# Mutating a nanobody against a flagellar export chaperone

The surface this nanobody covers is a group of helices and a connecting loop on a flagellar export chaperone from Pseudomonadota. It mixes hydrophobic side chains with charged ones.

Target sequence: MNSAQTLMTYDAILAITGKMLAAAQNNKWDQLILLEQECRKLTDLLIKHDPEPILDKELLQKKVKIINQILADDAQIKAITEPWMIKLQDMLNANGHTRNLQHAYQPINNM

Starting nanobody: DVQLQASGGGSVQAGGSLRLSCVASQNLLLFVRLGWYRQVPGSQRERVALIVITRTELAGSVEGRFTISRDNAKNSIYLQMNNLKPEDSAVYYCRARAASVYWGQGTQVTVSS

Numbering is sequential along each chain, without an antibody numbering scheme. Every mutation is in the binder, and the parent sequence is the best design so far. All structures and binding effects are computed estimates that experiments would have to confirm.

## Trial 1: p.Arg33Trp

Arg33 in CDR1 forms a salt bridge with target Asp50 and hydrogen bonds to the backbone of Leu46 and Ile47. Relative to the parent sequence, p.Arg33Trp makes a much poorer predicted binder. Tryptophan rests against target Ile47 and Pro51, but this packing apparently cannot replace the polar bonds.

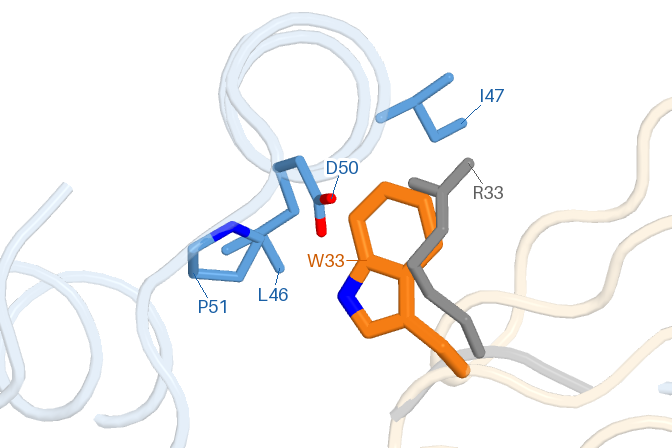
p.Arg33Trp near Leu46, Ile47, Asp50 and Pro51, with the old side chain gray, the new one orange and target residues blue. The close-ups each come from a single predicted structure, whose polar contacts are dashed; some don't hold up in repeat predictions, and the text doesn't count them.

## Trial 2: p.Ile53Leu and p.Ala99Gly

Ile53 in CDR2 contacts target Tyr10, Leu46 and Ile70, while Ala99 in CDR3 grazes Pro53 and Leu55. Carrying both mutations, the binder is predicted to be stronger than its parent, and both are kept. The pose shifts: Leu53 exchanges target Leu46 for Ile13 and Ile67, and the Gly99 backbone hydrogen bonds to Asp50. Either change could contribute.

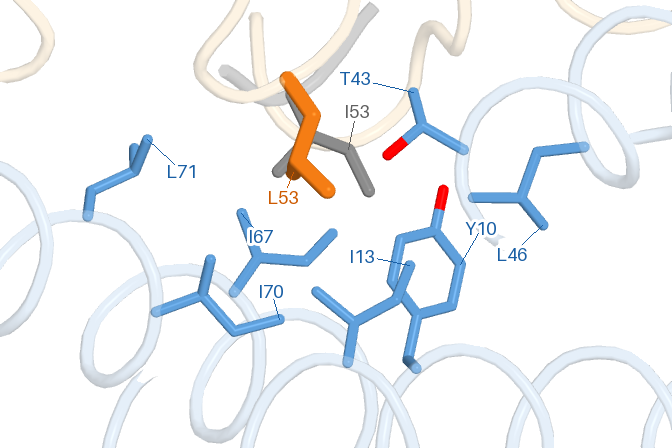
p.Ile53Leu among target Tyr10, Ile13, Leu46, Ile67 and Ile70.

## Trial 3: p.Leu53Ile

This mutation restores isoleucine where Leu53 touches target Tyr10, Ile13, Ile67 and Ile70, leaving Gly99 in place. As a variant of the parent sequence, it is a far weaker binder in the model. Isoleucine resumes its earlier contacts, and Gly99 loses its bond to target Asp50. The two isomers are similarly hydrophobic, so shape probably explains leucine's advantage here.

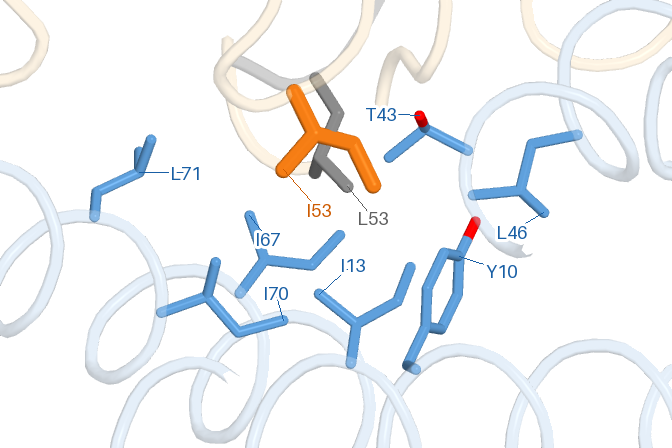
p.Leu53Ile beside target Tyr10, Ile13, Leu46, Ile67 and Ile70.

## Trial 4: p.Leu29Ser

Leu29 in CDR1 lies against target Val64 and Ile67. From the prediction, it seems that p.Leu29Ser binds more strongly than its parent, which it replaces. In a shifted pose, serine still touches target Ile67 and hydrogen bonds to Asn68. A small hydroxyl group plausibly suits this border between hydrophobic and polar surface.

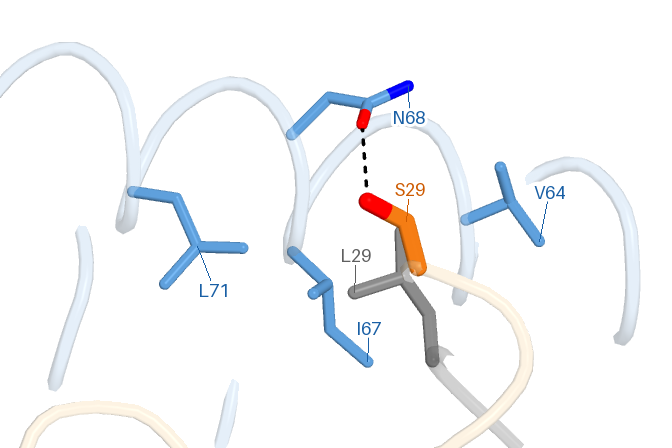
p.Leu29Ser near target Val64, Ile67 and Asn68.

## Trial 5: p.Val32Ile and p.Arg55Glu

Val32 in CDR1 now contacts target Tyr10 and Ile67. Arg55 in CDR2 lies along target Arg40, Thr43 and Ile47, with a hydrogen bond to Thr43 and a salt bridge to Asp44. So, this variant versus the parent: the variant is predicted to bind more weakly. The pose moves, Ile32 meets target Leu46, Glu55 makes only glancing contact, and binder Arg33 loses its bridge to Asp50. Added bulk, reversed charge or both could be responsible.

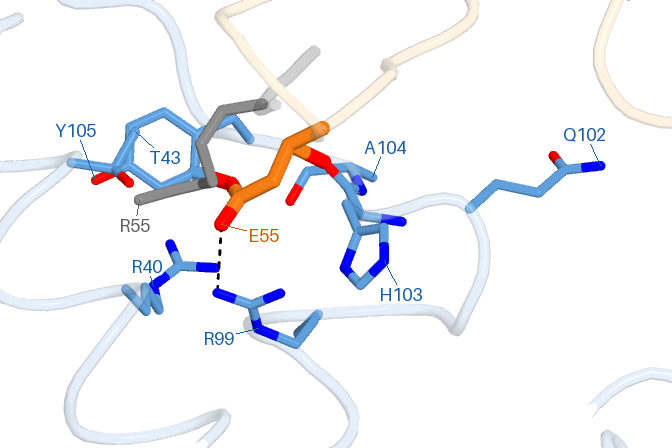
p.Arg55Glu near target Arg40, Thr43, His103 and Ala104.

## Trial 6: p.Val32Gly

Here Val32, still against target Tyr10 and Ile67, changes alone. With p.Val32Gly, the predicted affinity rises, and this becomes the parent sequence. The glycine backbone hydrogen bonds to target Glu52, and the pose adjusts so that binder Leu53 also reaches Tyr10 and Leu46. Removing the side chain may let the loop settle more snugly.

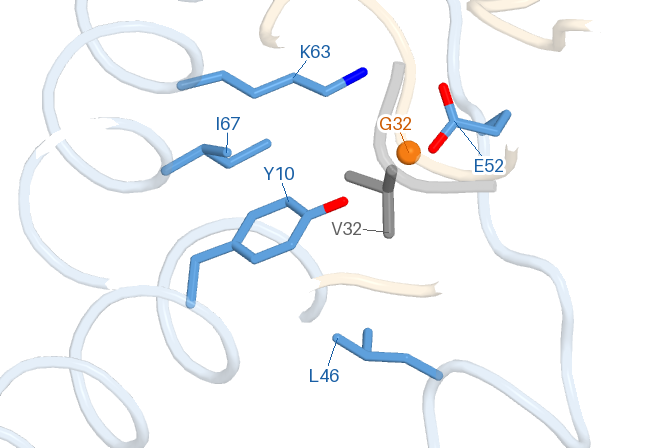
p.Val32Gly near target Tyr10, Glu52, Lys63 and Ile67.

## Trial 7: p.Gly32Phe

Gly32 holds target Glu52 through its backbone. Compared with the parent, p.Gly32Phe gives a much poorer binder in the model. The ring contacts target Tyr10, Pro51 and Lys63, but the Glu52 bond disappears and the pose shifts. New packing probably comes at the expense of the surrounding fit.

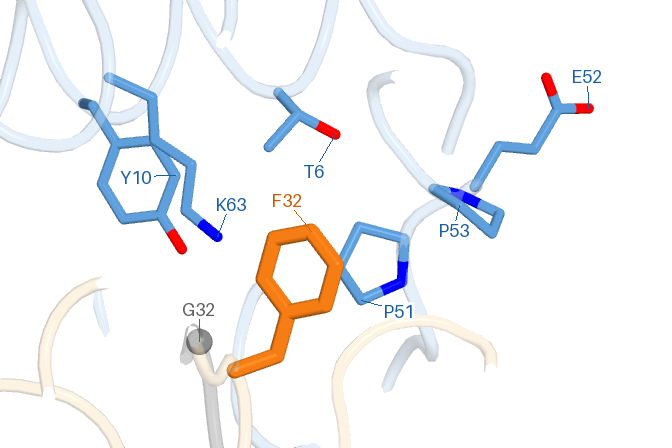
p.Gly32Phe among target Tyr10, Pro51, Glu52 and Lys63.

## Trial 8: p.Thr54His

Thr54 in CDR2 rests on target Asp74. Carrying p.Thr54His, the binder is expected to be no different in strength, so the parent stays. Histidine makes the same contact, suggesting room for a larger polar group but little reward for it.

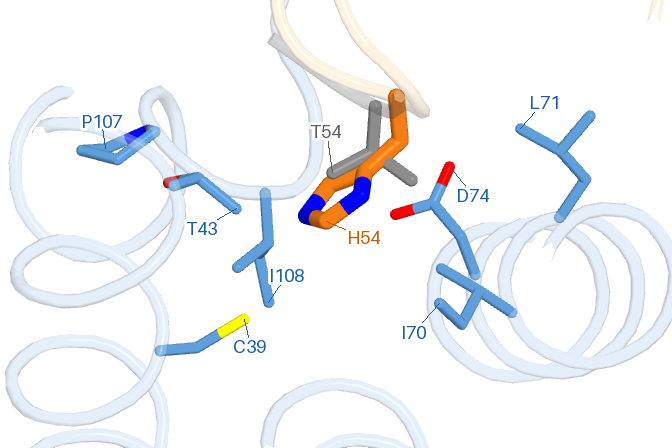
p.Thr54His near target Ile70, Leu71 and Asp74.

## Trial 9: p.Ser29Asp and p.Leu50Met

Ser29 touches target Val64 and Ile67 and bonds to Asn68, while Leu50 in CDR2 only brushes Ile47. The double variant is a far weaker predicted binder than the parent. Asp29 keeps the packing but loses the hydrogen bond, and Met50 finds no lasting contact. A charge beside hydrophobic residues may be costly, though neither mutation is tested alone.

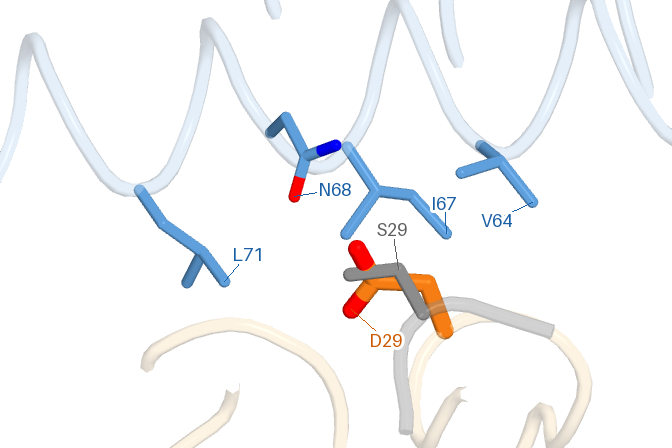
p.Ser29Asp beside target Val64, Ile67 and Asn68.

## Trial 10: p.Ala98Gln and p.Gly99Val

In CDR3, Ala98 skims target Glu52 and Lys63, and Gly99 skims Glu52, Pro53 and Ile54. The modelled variant seems to bind less strongly than the parent. Gln98 remains peripheral and Val99 contacts target Pro53 and Leu55, but binder Gly32 and Arg97 lose hydrogen bonds to Glu52 and Asp50, respectively. The combined bulk may disturb the fit against this loop.

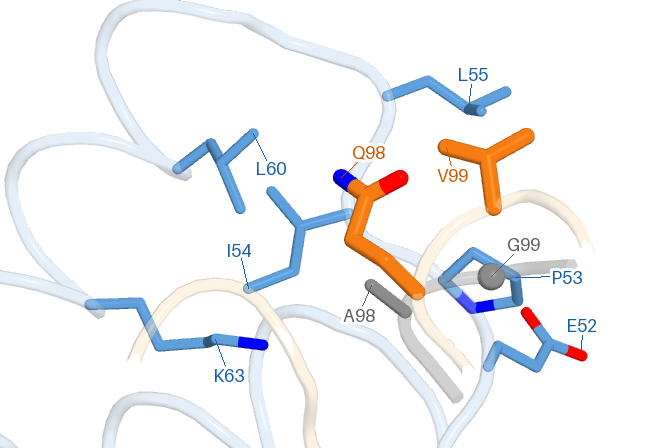
p.Ala98Gln and p.Gly99Val near target Glu52, Pro53, Ile54 and Leu55.

## Trial 11: p.Gly32Ala

This mutation adds just a methyl group to Gly32, whose backbone bonds to target Glu52. Set against the parent, the variant is predicted to bind more weakly. Alanine makes little contact and the bond is lost. Valine, phenylalanine and alanine all trail glycine, suggesting a need for its small size or backbone freedom.

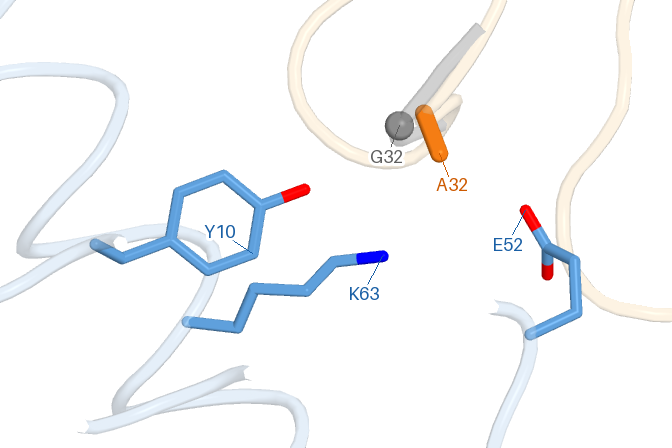
p.Gly32Ala near target Tyr10, Glu52 and Lys63.

## Trial 12: p.Arg55Phe

Arg55 bonds to target Thr43 and Asp44 but also lies near the positive charge of Arg40. With p.Arg55Phe, the computed affinity stays about where it was, and the parent is retained. The ring lies on target Glu36, Cys39, Arg40 and Thr43. This packing, with relief from charge repulsion, may offset the lost polar bonds.

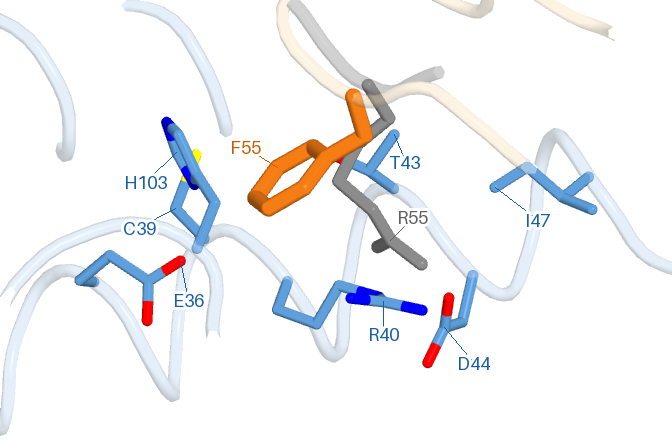
p.Arg55Phe near target Glu36, Cys39, Arg40, Thr43 and Asp44.

## Trial 13: p.Phe31Leu

Phe31 in CDR1 has only slight contact with target Lys63 and Ile67. Relative to the parent, p.Phe31Leu makes a poorer predicted binder. Leucine also just grazes Lys63, so direct contacts explain little. Binder Leu30 loses its backbone hydrogen bond to Lys63, hinting that the ring helps shape CDR1.

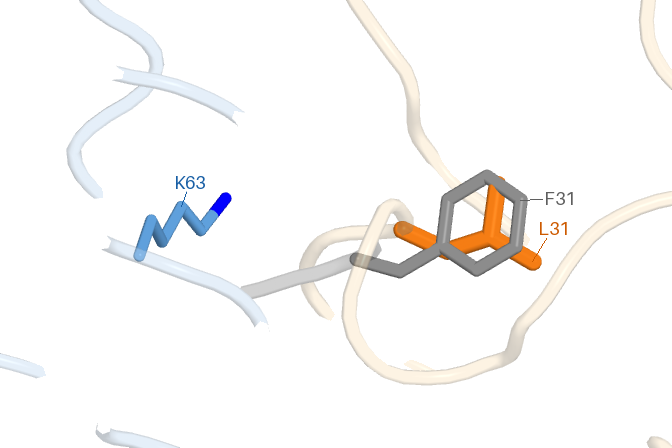
p.Phe31Leu beside target Lys63.

## Trial 14: p.Leu53Asp

Leu53 now nestles among target Tyr10, Ile13, Leu46, Ile67 and Ile70. Carrying p.Leu53Asp, the binder is expected to be far weaker than its parent. No reliable binding arrangement emerges, probably because burying a carboxylate here strips away its water without supplying a compensating charge.

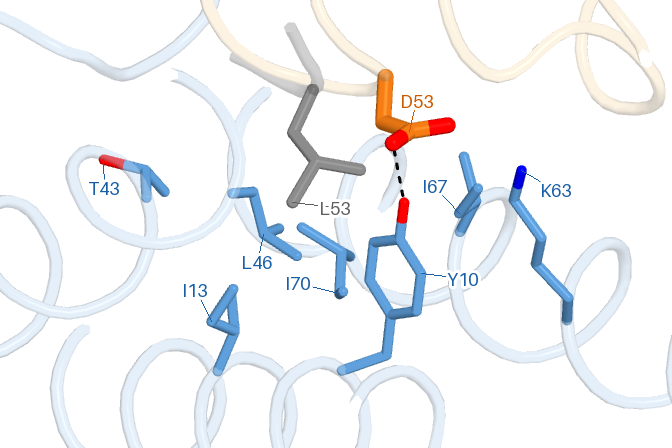
p.Leu53Asp among target Tyr10, Ile13, Leu46, Ile67 and Ile70.

## Trial 15: p.Leu53Val

Valine replaces Leu53 in the same hydrophobic patch. This variant is predicted to be about as effective a binder as the parent, which is retained. Valine keeps only target Tyr10 and Ile70, so filling the patch seems unnecessary. The contacts do not explain why isoleucine fares so poorly in trial 3, although that trial uses an earlier parent.

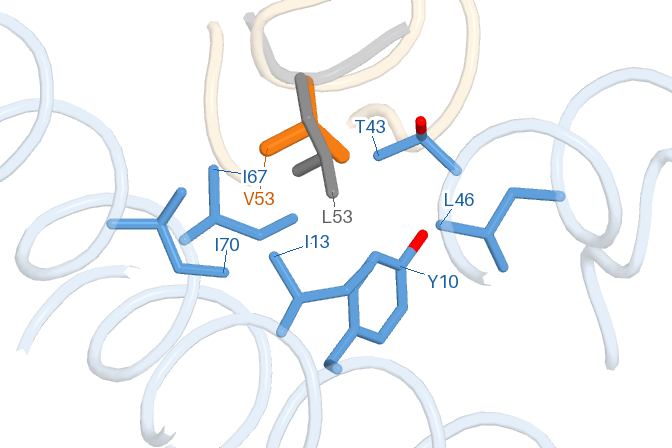
p.Leu53Val near target Tyr10, Ile13, Leu46 and Ile70.

## Trial 16: p.Arg33Tyr

Arg33 bridges to target Asp50 and bonds to the backbone of Leu46 and Ile47. In the model, p.Arg33Tyr appears to bind much less strongly than the parent. Tyrosine keeps the Leu46 bond and contacts Ile47 and Pro51, but forms no salt bridge. Together with tryptophan, it suggests that this site depends on arginine's charge and multiple hydrogen bond donors.

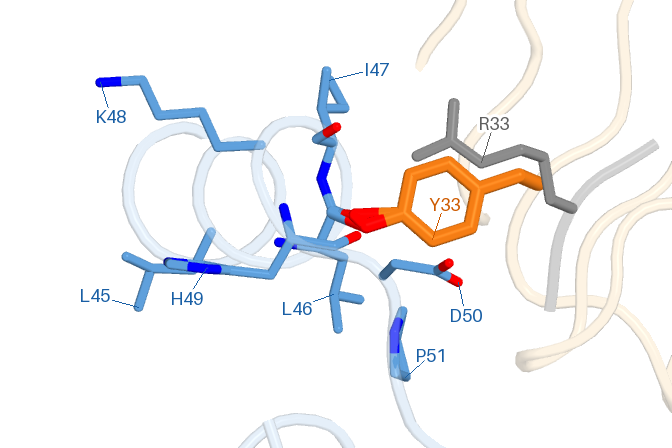
p.Arg33Tyr beside target Leu46, Ile47, Asp50 and Pro51.

## Trial 17: p.Arg55Phe and p.Glu57Gln

Arg55 bonds to target Thr43 and Asp44, and Glu57 in CDR2 rests on Ile47. Comparing this pair with the parent, the variant is predicted to bind far more weakly. Phe55 still touches target Arg40 and Thr43, but Gln57 loses steady contact, and the shifted pose costs binder Gly32 and Arg33 hydrogen bonds. Because p.Arg55Phe alone is neutral, the loss points to p.Glu57Gln, at least alongside Phe55.

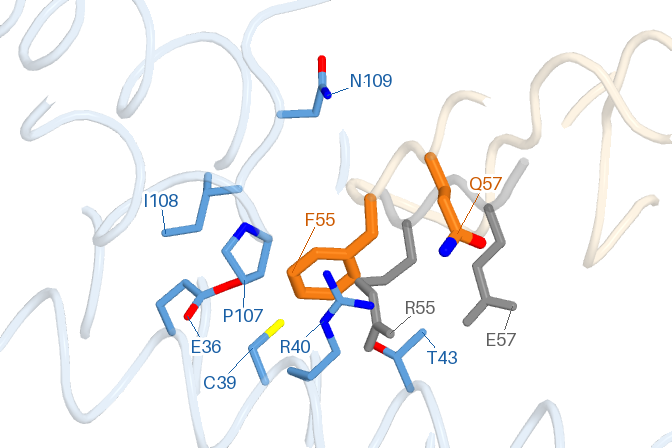
p.Arg55Phe and p.Glu57Gln with target Cys39, Arg40, Thr43 and Pro107.

## Trial 18: p.Leu30Gly and p.Arg97Glu

Leu30 in CDR1 contacts target Leu60 and Val64, and its backbone bonds to Lys63. Arg97 in CDR3 touches target Glu52 and bridges to Asp50. With both mutations, the predicted affinity is essentially unchanged, so the parent stays. The Gly30 backbone bonds to target Asn68, Glu97 bridges to Lys63, and binder Arg95 now pairs with Asp50. These new partnerships may balance the lost ones.

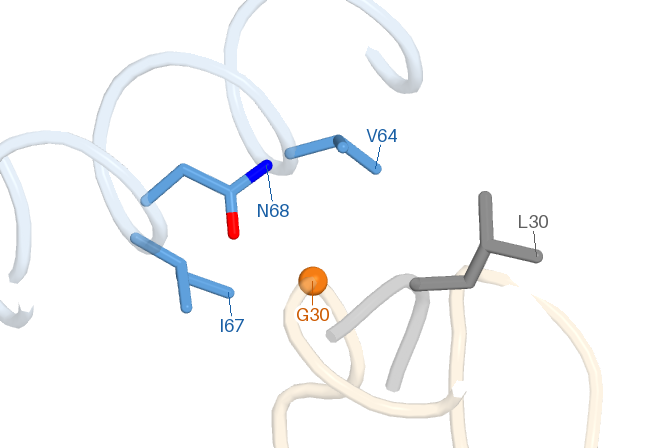
p.Leu30Gly near target Val64, Ile67 and Asn68, with the old binder overlaid on the new pose.

## The resulting design

The best design overall comes from trial 6 and carries p.Leu29Ser, p.Val32Gly, p.Ile53Leu and p.Ala99Gly. Its interface is modelled with confidence, and it is predicted to bind far better than the starting nanobody.

Final sequence: DVQLQASGGGSVQAGGSLRLSCVASQNLSLFGRLGWYRQVPGSQRERVALIVLTRTELAGSVEGRFTISRDNAKNSIYLQMNNLKPEDSAVYYCRARAGSVYWGQGTQVTVSS

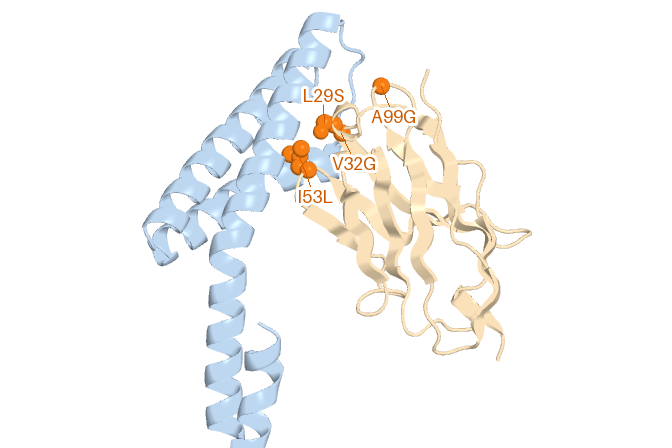
The final complex, with the target pale blue, the binder pale orange and side chains that differ from the start as orange spheres.

## What this target wants from a binder

The predictions favor a hydrophobic anchor paired with a charged one. Binder position 53 suits leucine, or valine, in the patch around target Tyr10 and Ile70. Position 33 suits arginine, which engages target Asp50 and the backbone of Leu46 and Ile47.

Around these anchors, the models prefer serine at binder position 29 for target Asn68, glycine at 32 for Glu52, and phenylalanine at 31, perhaps to support the loop. Glu57 and small residues at 98 and 99 are worth keeping, although that evidence comes from paired mutations. There is more freedom at position 54, which accepts histidine, and 55, which accepts phenylalanine. Positions 30 and 97 tolerate a joint change to glycine and glutamate.

The changes to avoid, according to these predictions, are aspartate or isoleucine at binder position 53, aromatic replacements at 33, and added bulk at 32. Extra packing is a poor trade where it displaces the polar bonds around target Asp50 and Glu52.